Researcher: The target is a DUF2922 domain-containing protein from Secundilactobacillus odoratitofui: MTMIPIIDSLTATLQLRFKDDEGKLHTFSFPKAAQDLPSDTVGEAMKTIAELNLFTRNGTQLYRKPVSGAYVNIKTNTIYSA

The starting nanobody, numbered sequentially rather than by an antibody scheme, is: QVQLQESGGGLVQAGGSLRLSCAASGNTSSIYVIGWYRQAPGKEREFVAGIDSDGPGYADSVKGRFTISRDNAKNTVYLQMNSLKPEDTAVYYCAAYDLRYLRAYWGQGTQVTVSS

Folding the sequences together gives this model.
């Protein structure tokens, strides 16, 4: 009988990168985002966040100019444990 | 599948106060209620007040007069509006964001009218 391996969910965090008014990069992370959002959907979402000043931090808009969106995964292979 | 219900608007004299409420209902598992925006006739919708993990934030025009608060158990946000001015006259909208599908939701709006 073949054992089916337990596969962890292959989920990525959607990271949206914006520039503020000084040109500094800021990352807004969506760890619960759906895994297959189309690029034009992400693009329109970023425009909405910027144009409507969504997710303001203490009255400061960090997410002013859209730059990019990416799904990011980090794999850790532990090679020693005490 | 998410509904936002604003309440508490009305007509008030300058210097008066109003308290707005916004409740989210329906499938709210990925919904984050942000706060309040407003739109005056002939103008674009503008941010008024919101709450994120770093605390409340306010537009410069309302700082010191408006206070936002959140009841997480009810998924409800409130806007206490004091020292109201005629320029605060607008339709006030509650906004929420679907963190899964990256979509904004808006309430139907509640009219606030401040007379001189």
């Amino acid at each position: 009988m073949t054992m089916i391996p337990i596969i962890d969910s292959l989920t990525a965090t959607l990271q949206l990168r914006f520039k503020d008014d000084e040109g500094k990069l800021h990352t807004f992370s969506f760890p619960k985002a759906a895994q297959d959002l189309p690029s034009d959907t992400v693009g329109e979402a970023m425009k909405t966040i910027a144009e409507l000043n969504l997710f303001t931090r203490n009255g400061t808009q960090l997410y002013r100019k859209p730059v990019s969106g990416a799904y990011v995964n980090i794999k850790t292979n532990t090679i020693y444990s005490a | 599948q998410v509904q936002l219900q604003e309440s508490g608007g009305g007509l008030v004299q300058a210097g008066g106060s109003l308290r707005l409420s916004c409740a989210a209902s329906g499938n709210t598992s990925s919904i984050y209620v942000i706060g309040w925006y407003r739109q005056a006739p002939g103008k674009e919708r503008e941010f008024v007040a919101g709450i994120d993990s770093d605390g409340p934030g306010y537009a410069d025009s309302v700082k010191g007069r408006f206070t936002i608060s959140r009841d997480n158990a009810k998924n409800t946000v409130y806007l206490q509006m004091n020292s109201l001015k005629p320029e605060d006259t607008a339709v006030y909208y509650c906004a929420a964001y679907d963190l899964r599908y990256l979509r904004a939701y808006w309430g139907q709006g509640t009219q606030v009218t401040v007379s001189s």

Where do they meet?

Modeller: On a largely hydrophobic patch including target Leu14, Phe30, Ile49, Leu54 and Phe55, covered mainly by the binder's CDR3, with help from its framework. All structures, and all verdicts on binding, are computed rather than measured.

Researcher: The first step swaps in Tyr58Arg and Arg100Gln on the binder. Which is predicted to bind more tightly, variant or parent sequence?

Modeller: The parent sequence. CDR2 position 58 loses a faint contact with target Gly59, while Gln100 in CDR3 keeps the backbone hydrogen bond to target Ala34. These small changes don't explain the drop.

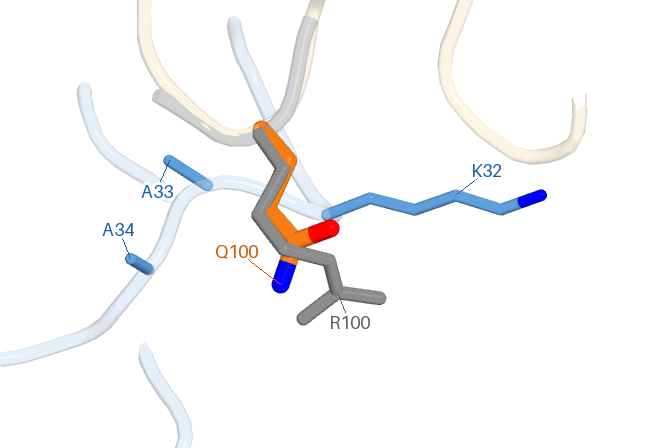
Arg100Gln beside target Lys32, Ala33 and Ala34, with the old side chain gray, the new orange and target residues blue. The close-ups each come from a single predicted structure, whose polar contacts are dashed; the text follows the consensus of the predictions, so the two can differ.

Researcher: Does Tyr58Trp with Tyr97Arg retain, exceed or fall short of the parent's predicted binding?

Modeller: It falls far short, with no reliable placement. Tyr97 in CDR3 lies against target Phe30, Ile49, Leu54 and Phe55, probably a costly place to bury a charge.

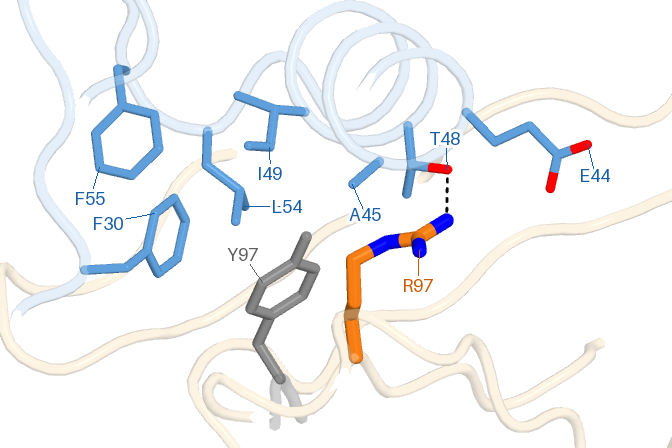
Tyr97Arg with target Phe30, Ile49, Leu54 and Phe55.

Researcher: Would I regret ordering Asp54Trp, Tyr58Phe and Leu102Phe?

Modeller: Probably; predicted binding worsens and the pose is uncertain. Trp54 cannot make Asp54's salt bridge to target Arg57, and Phe102 may crowd Leu102's pocket between target Leu14, Phe30, Leu37 and Ala45.

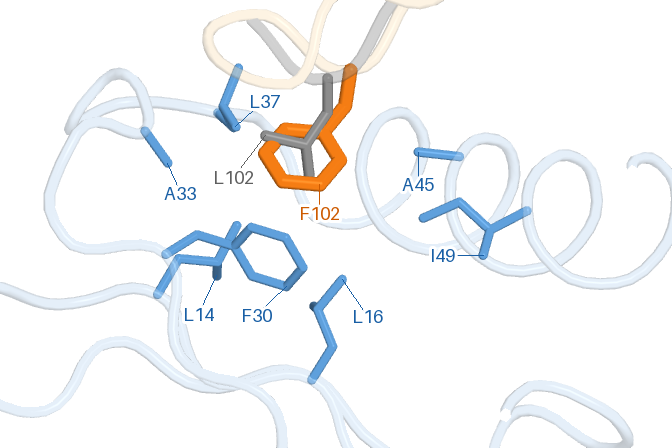
Leu102Phe with target Leu14, Phe30, Leu37 and Ala45.

Researcher: How does Gly57Arg, Tyr97Lys and Tyr101Gln compare with the parent sequence?

Modeller: It is predicted to be far weaker, with no dependable pose. Again a charge replaces binder Tyr97. The binder's new Arg57 might also repel target Arg57, and position 101 loses the ring resting on target Ala34.

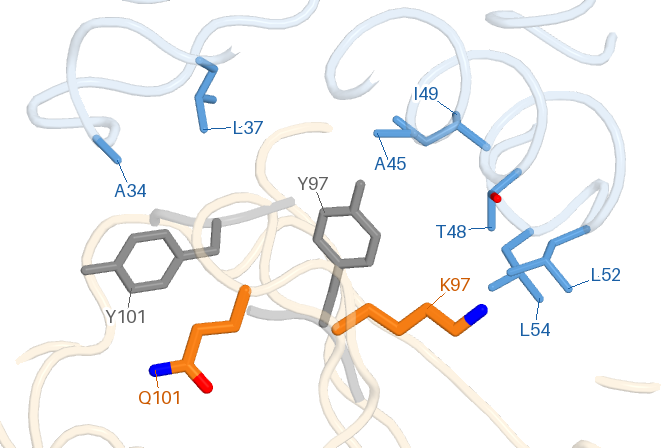
Tyr97Lys and Tyr101Gln with target Ala34, Ile49 and Leu54.

Researcher: Where do Gly57Glu and Leu99Phe leave predicted binding?

Modeller: Above the parent's, so both swaps carry forward. Where glycine only grazed the target, Glu57 in CDR2 forms a salt bridge with target Arg57 and a hydrogen bond to the target's Asn58 backbone. Phe99 in CDR3 keeps target Phe30 and adds Phe55. Either could account for the gain.

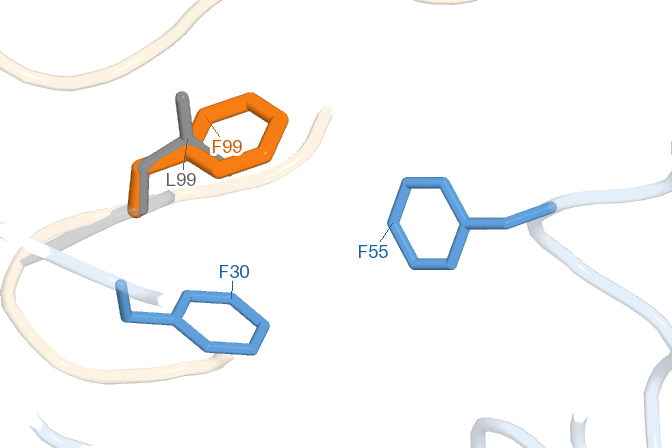
Leu99Phe with target Phe30 and Phe55.

Researcher: Would ordering Ile34Phe, Arg100Ile and Tyr101Phe be a mistake?

Modeller: Probably; predicted binding drops sharply and no pose is trustworthy. Ile34 in CDR1 touches target Phe55 in the parent, and binder residues 100 and 101 hold target Ala34. The culprit is unclear.

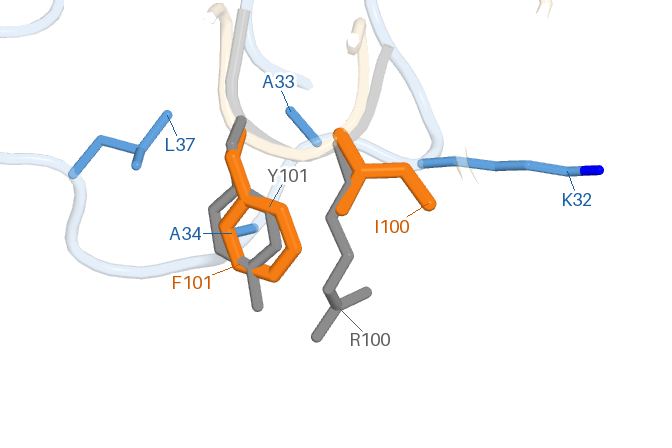
Arg100Ile and Tyr101Phe with target Lys32, Ala34 and Leu37.

Researcher: Which is favored, the parent sequence or Arg100Lys with Leu102Ile?

Modeller: The parent, by a wide predicted margin. Yet Lys100 keeps the backbone bond to target Ala34, and Ile102 keeps leucine's contacts while adding target Leu37. The contacts offer no explanation.

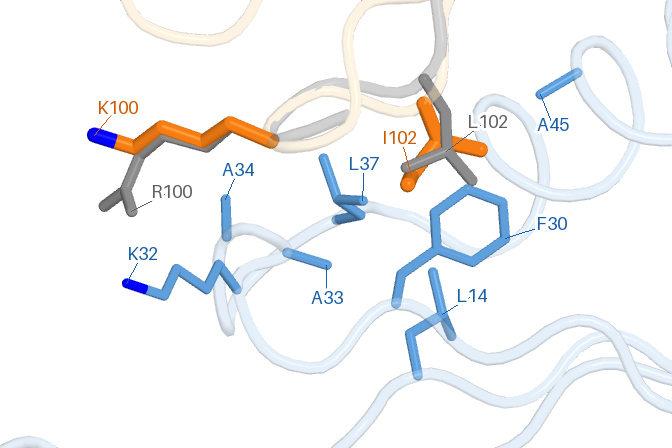
Leu102Ile and Arg100Lys with target Leu14, Phe30, Ala34 and Leu37.

Researcher: Do Val33Ala, Tyr97Phe and Leu102Ile keep, beat or trail the parent's predicted binding?

Modeller: They beat it, and all three join the parent sequence. Ala33 in CDR1 meets target Leu54 and Phe55, where valine had no lasting contact. Phe97, lacking the hydroxyl, trades target Leu54 for Ile49 and Leu52, and Ile102 adds target Ala33 and Leu37. Isoleucine's success here casts suspicion on Lys100 in the previous step, without proving it.

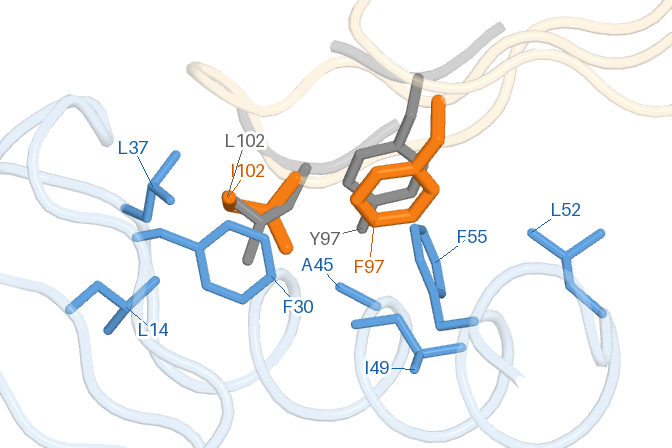
Leu102Ile and Tyr97Phe with target Leu14, Phe30, Ile49 and Leu52.

Researcher: Would I regret Glu57Ser, Phe97Asp and Ile102Pro?

Modeller: Probably; predicted binding is far worse, with no credible pose. Asp97 brings charge to the hydrophobic patch, proline may distort CDR3, and Ser57 may be too short to reach the target's Asn58 backbone.

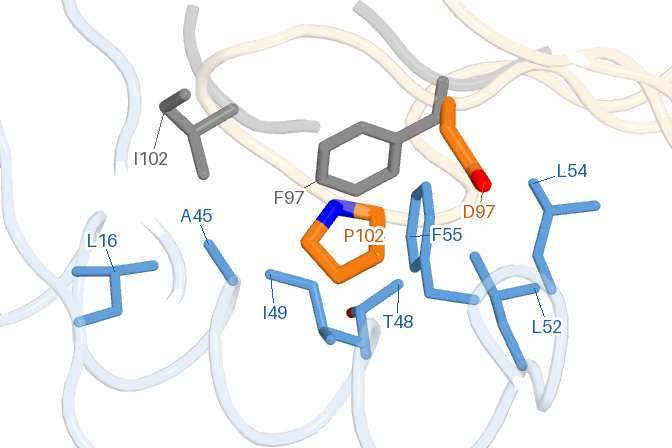
Ile102Pro and Phe97Asp overlaid on the parent's pose, with target Ala45, Ile49 and Phe55.

Researcher: Between the parent sequence and Ala33Val, Arg100Gly and Ile102Pro, which binds more tightly?

Modeller: The parent is predicted to, by far; the variant has no settled placement. Valine returns where it lacked steady contact. Glycine may loosen the backbone beside target Ala34, and proline at 102 could not offer the backbone NH or reach of isoleucine.

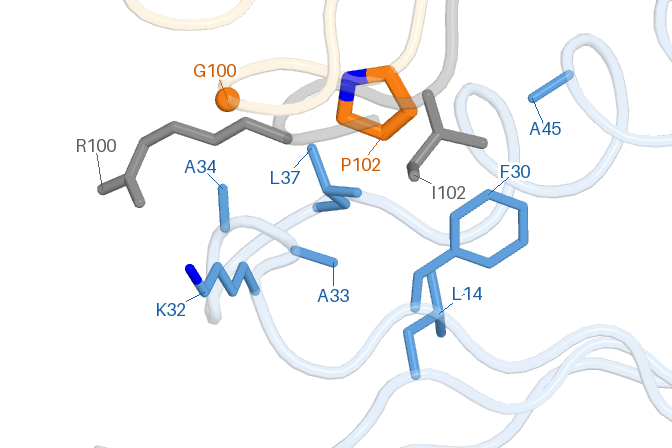
Ile102Pro and Arg100Gly overlaid on the parent's pose, with target Leu14, Phe30 and Ala34.

Researcher: Does predicted binding hold with Ala33Leu, Gly35Phe and Ile102Ala?

Modeller: It falls far short, and the pose is unreliable. Two small CDR1 residues near target Leu54 become bulky and may clash, while Ala102 probably leaves its pocket underfilled.

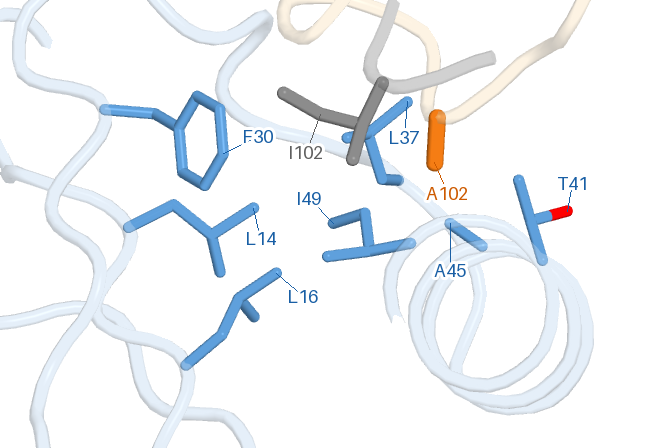
Ile102Ala overlaid on the parent's pose, with target Leu14, Phe30, Leu37 and Ala45.

Researcher: Are Gly50Leu, Phe99Met and Ala104Leu worth ordering?

Modeller: Probably not; predicted binding is much worse. Met99 keeps target Phe30 but loses Phe28 and Phe55. Leu50 only brushes the target, and Leu104 reaches target Leu54, but framework Tyr37 loses its hydrogen bond to the target's Leu52 backbone, suggesting a shifted fit.

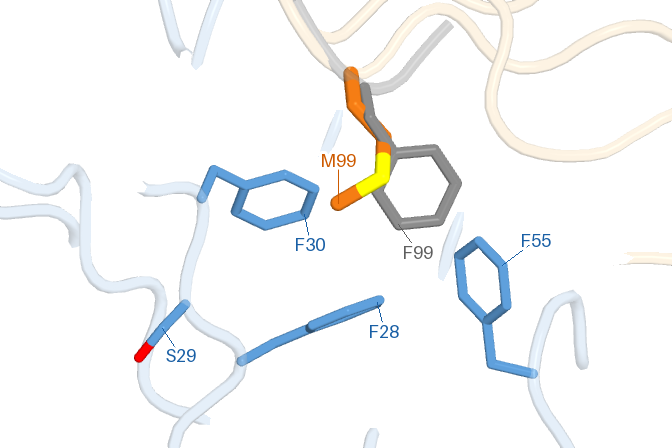
Phe99Met with target Phe28, Phe30 and Phe55.

Researcher: Which comes out ahead, the parent sequence or Thr28Ile, Ile34Phe and Ala104Pro?

Modeller: The variant is predicted to bind more tightly, and becomes the parent. Pro104 in CDR3 sits against target Thr48 and Leu52, which alanine hardly reached, while Phe97 exchanges target Phe30 for Leu54. Binder Ile28 makes no stable contact and Phe34 only skims target Leu54, so proline is the likeliest contributor, though it isn't isolated.

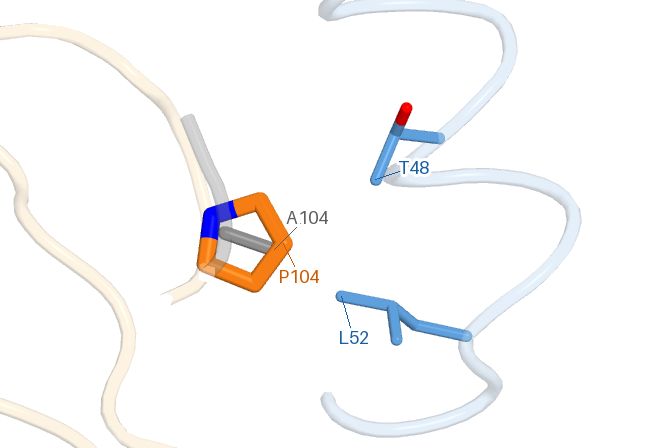
Ala104Pro with target Thr48 and Leu52.

Researcher: Do Asp52Phe, Phe97Ile and Arg100Phe match, exceed or fall below the parent's predicted binding?

Modeller: They fall far below. Binder Phe52 gains contact with target Phe28 and Phe55, and Phe100 adds target Ala33, but Ile97 loses target Ile49 and Phe55. Hydrophobicity alone may be insufficient at 97.

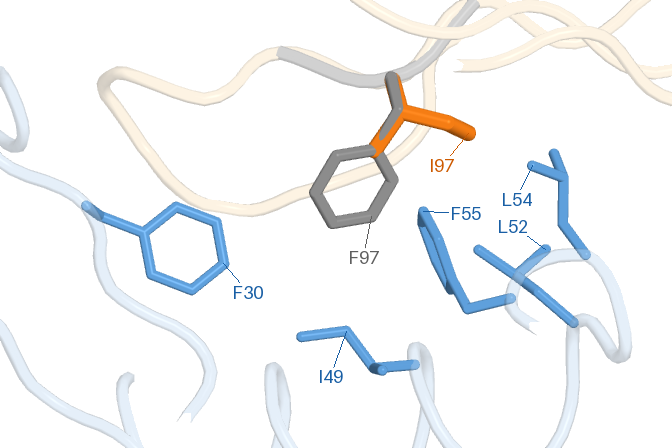
Phe97Ile with target Ile49, Leu52, Leu54 and Phe55.

Researcher: Would I regret Gly35Ile, Gly50Tyr and Ile102Val?

Modeller: Probably; predicted binding declines steeply. Neither glycine replacement gains a firm contact, and framework Phe47 loses target Asn53. The shorter Val102 picks up target Leu37 but misses Leu14, perhaps filling the pocket less deeply.

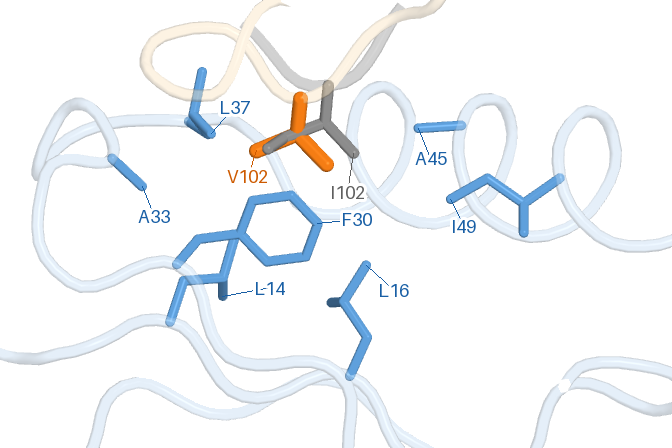
Ile102Val with target Leu14, Phe30, Leu37 and Ala45.

Researcher: Which is stronger, the parent sequence or Phe99Ser, Arg100Tyr and Tyr101Phe?

Modeller: The parent is predicted to be. Ser99 retains only target Phe30, losing Phe28 and Phe55 as methionine did. Tyr100 adds target Ala33, but Phe101 leaves target Ala34.

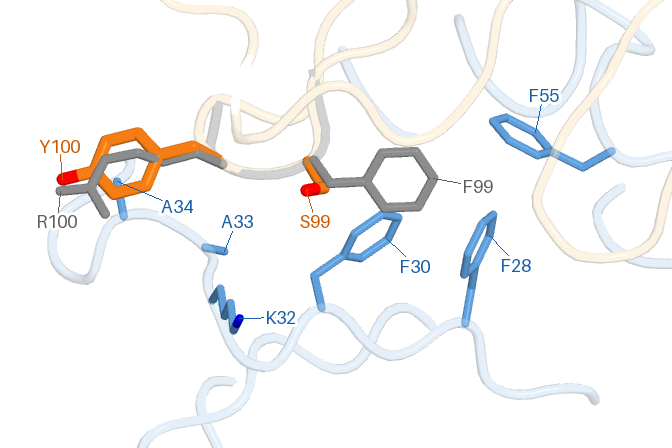
Arg100Tyr and Phe99Ser with target Phe28, Phe30, Ala34 and Phe55.

Researcher: Which design is best overall?

Modeller: The one carrying Thr28Ile, Val33Ala, Ile34Phe, Gly57Glu, Tyr97Phe, Leu99Phe, Leu102Ile and Ala104Pro. It has a confident modelled interface and is predicted to bind far better than the start: QVQLQESGGGLVQAGGSLRLSCAASGNISSIYAFGWYRQAPGKEREFVAGIDSDGPEYADSVKGRFTISRDNAKNTVYLQMNSLKPEDTAVYYCAAFDFRYIRPYWGQGTQVTVSS

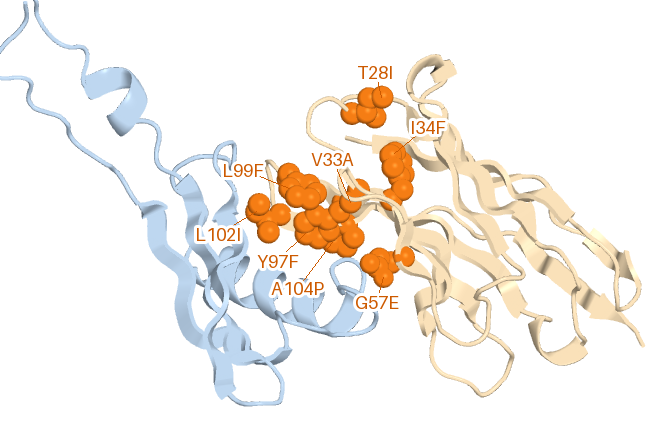
The final complex, target pale blue and binder pale orange, with side chains that differ from the start as orange spheres.

Researcher: What does this target want from a binder?

Modeller: The predictions favor a closely fitted, hydrophobic CDR3: Phe97 against target Ile49, Leu52, Leu54 and Phe55; Phe99 against target Phe28, Phe30 and Phe55; Ile102 between target Leu14, Phe30 and Ala45; and Pro104 on target Thr48 and Leu52. Around that core they favor a small Ala33, an acidic Glu57 beside target Arg57 and Asn58, and Arg100 and Tyr101 on target Ala34. Framework Tyr37, Phe47 and Trp106 cover target residues 52 to 54.

They disfavor charge at binder position 97, ringless residues at 97 or 99, proline or shorter side chains at 102, bulk at glycines 35 and 50, and replacing Arg100. Because swaps always come in groups, each preference remains an inference.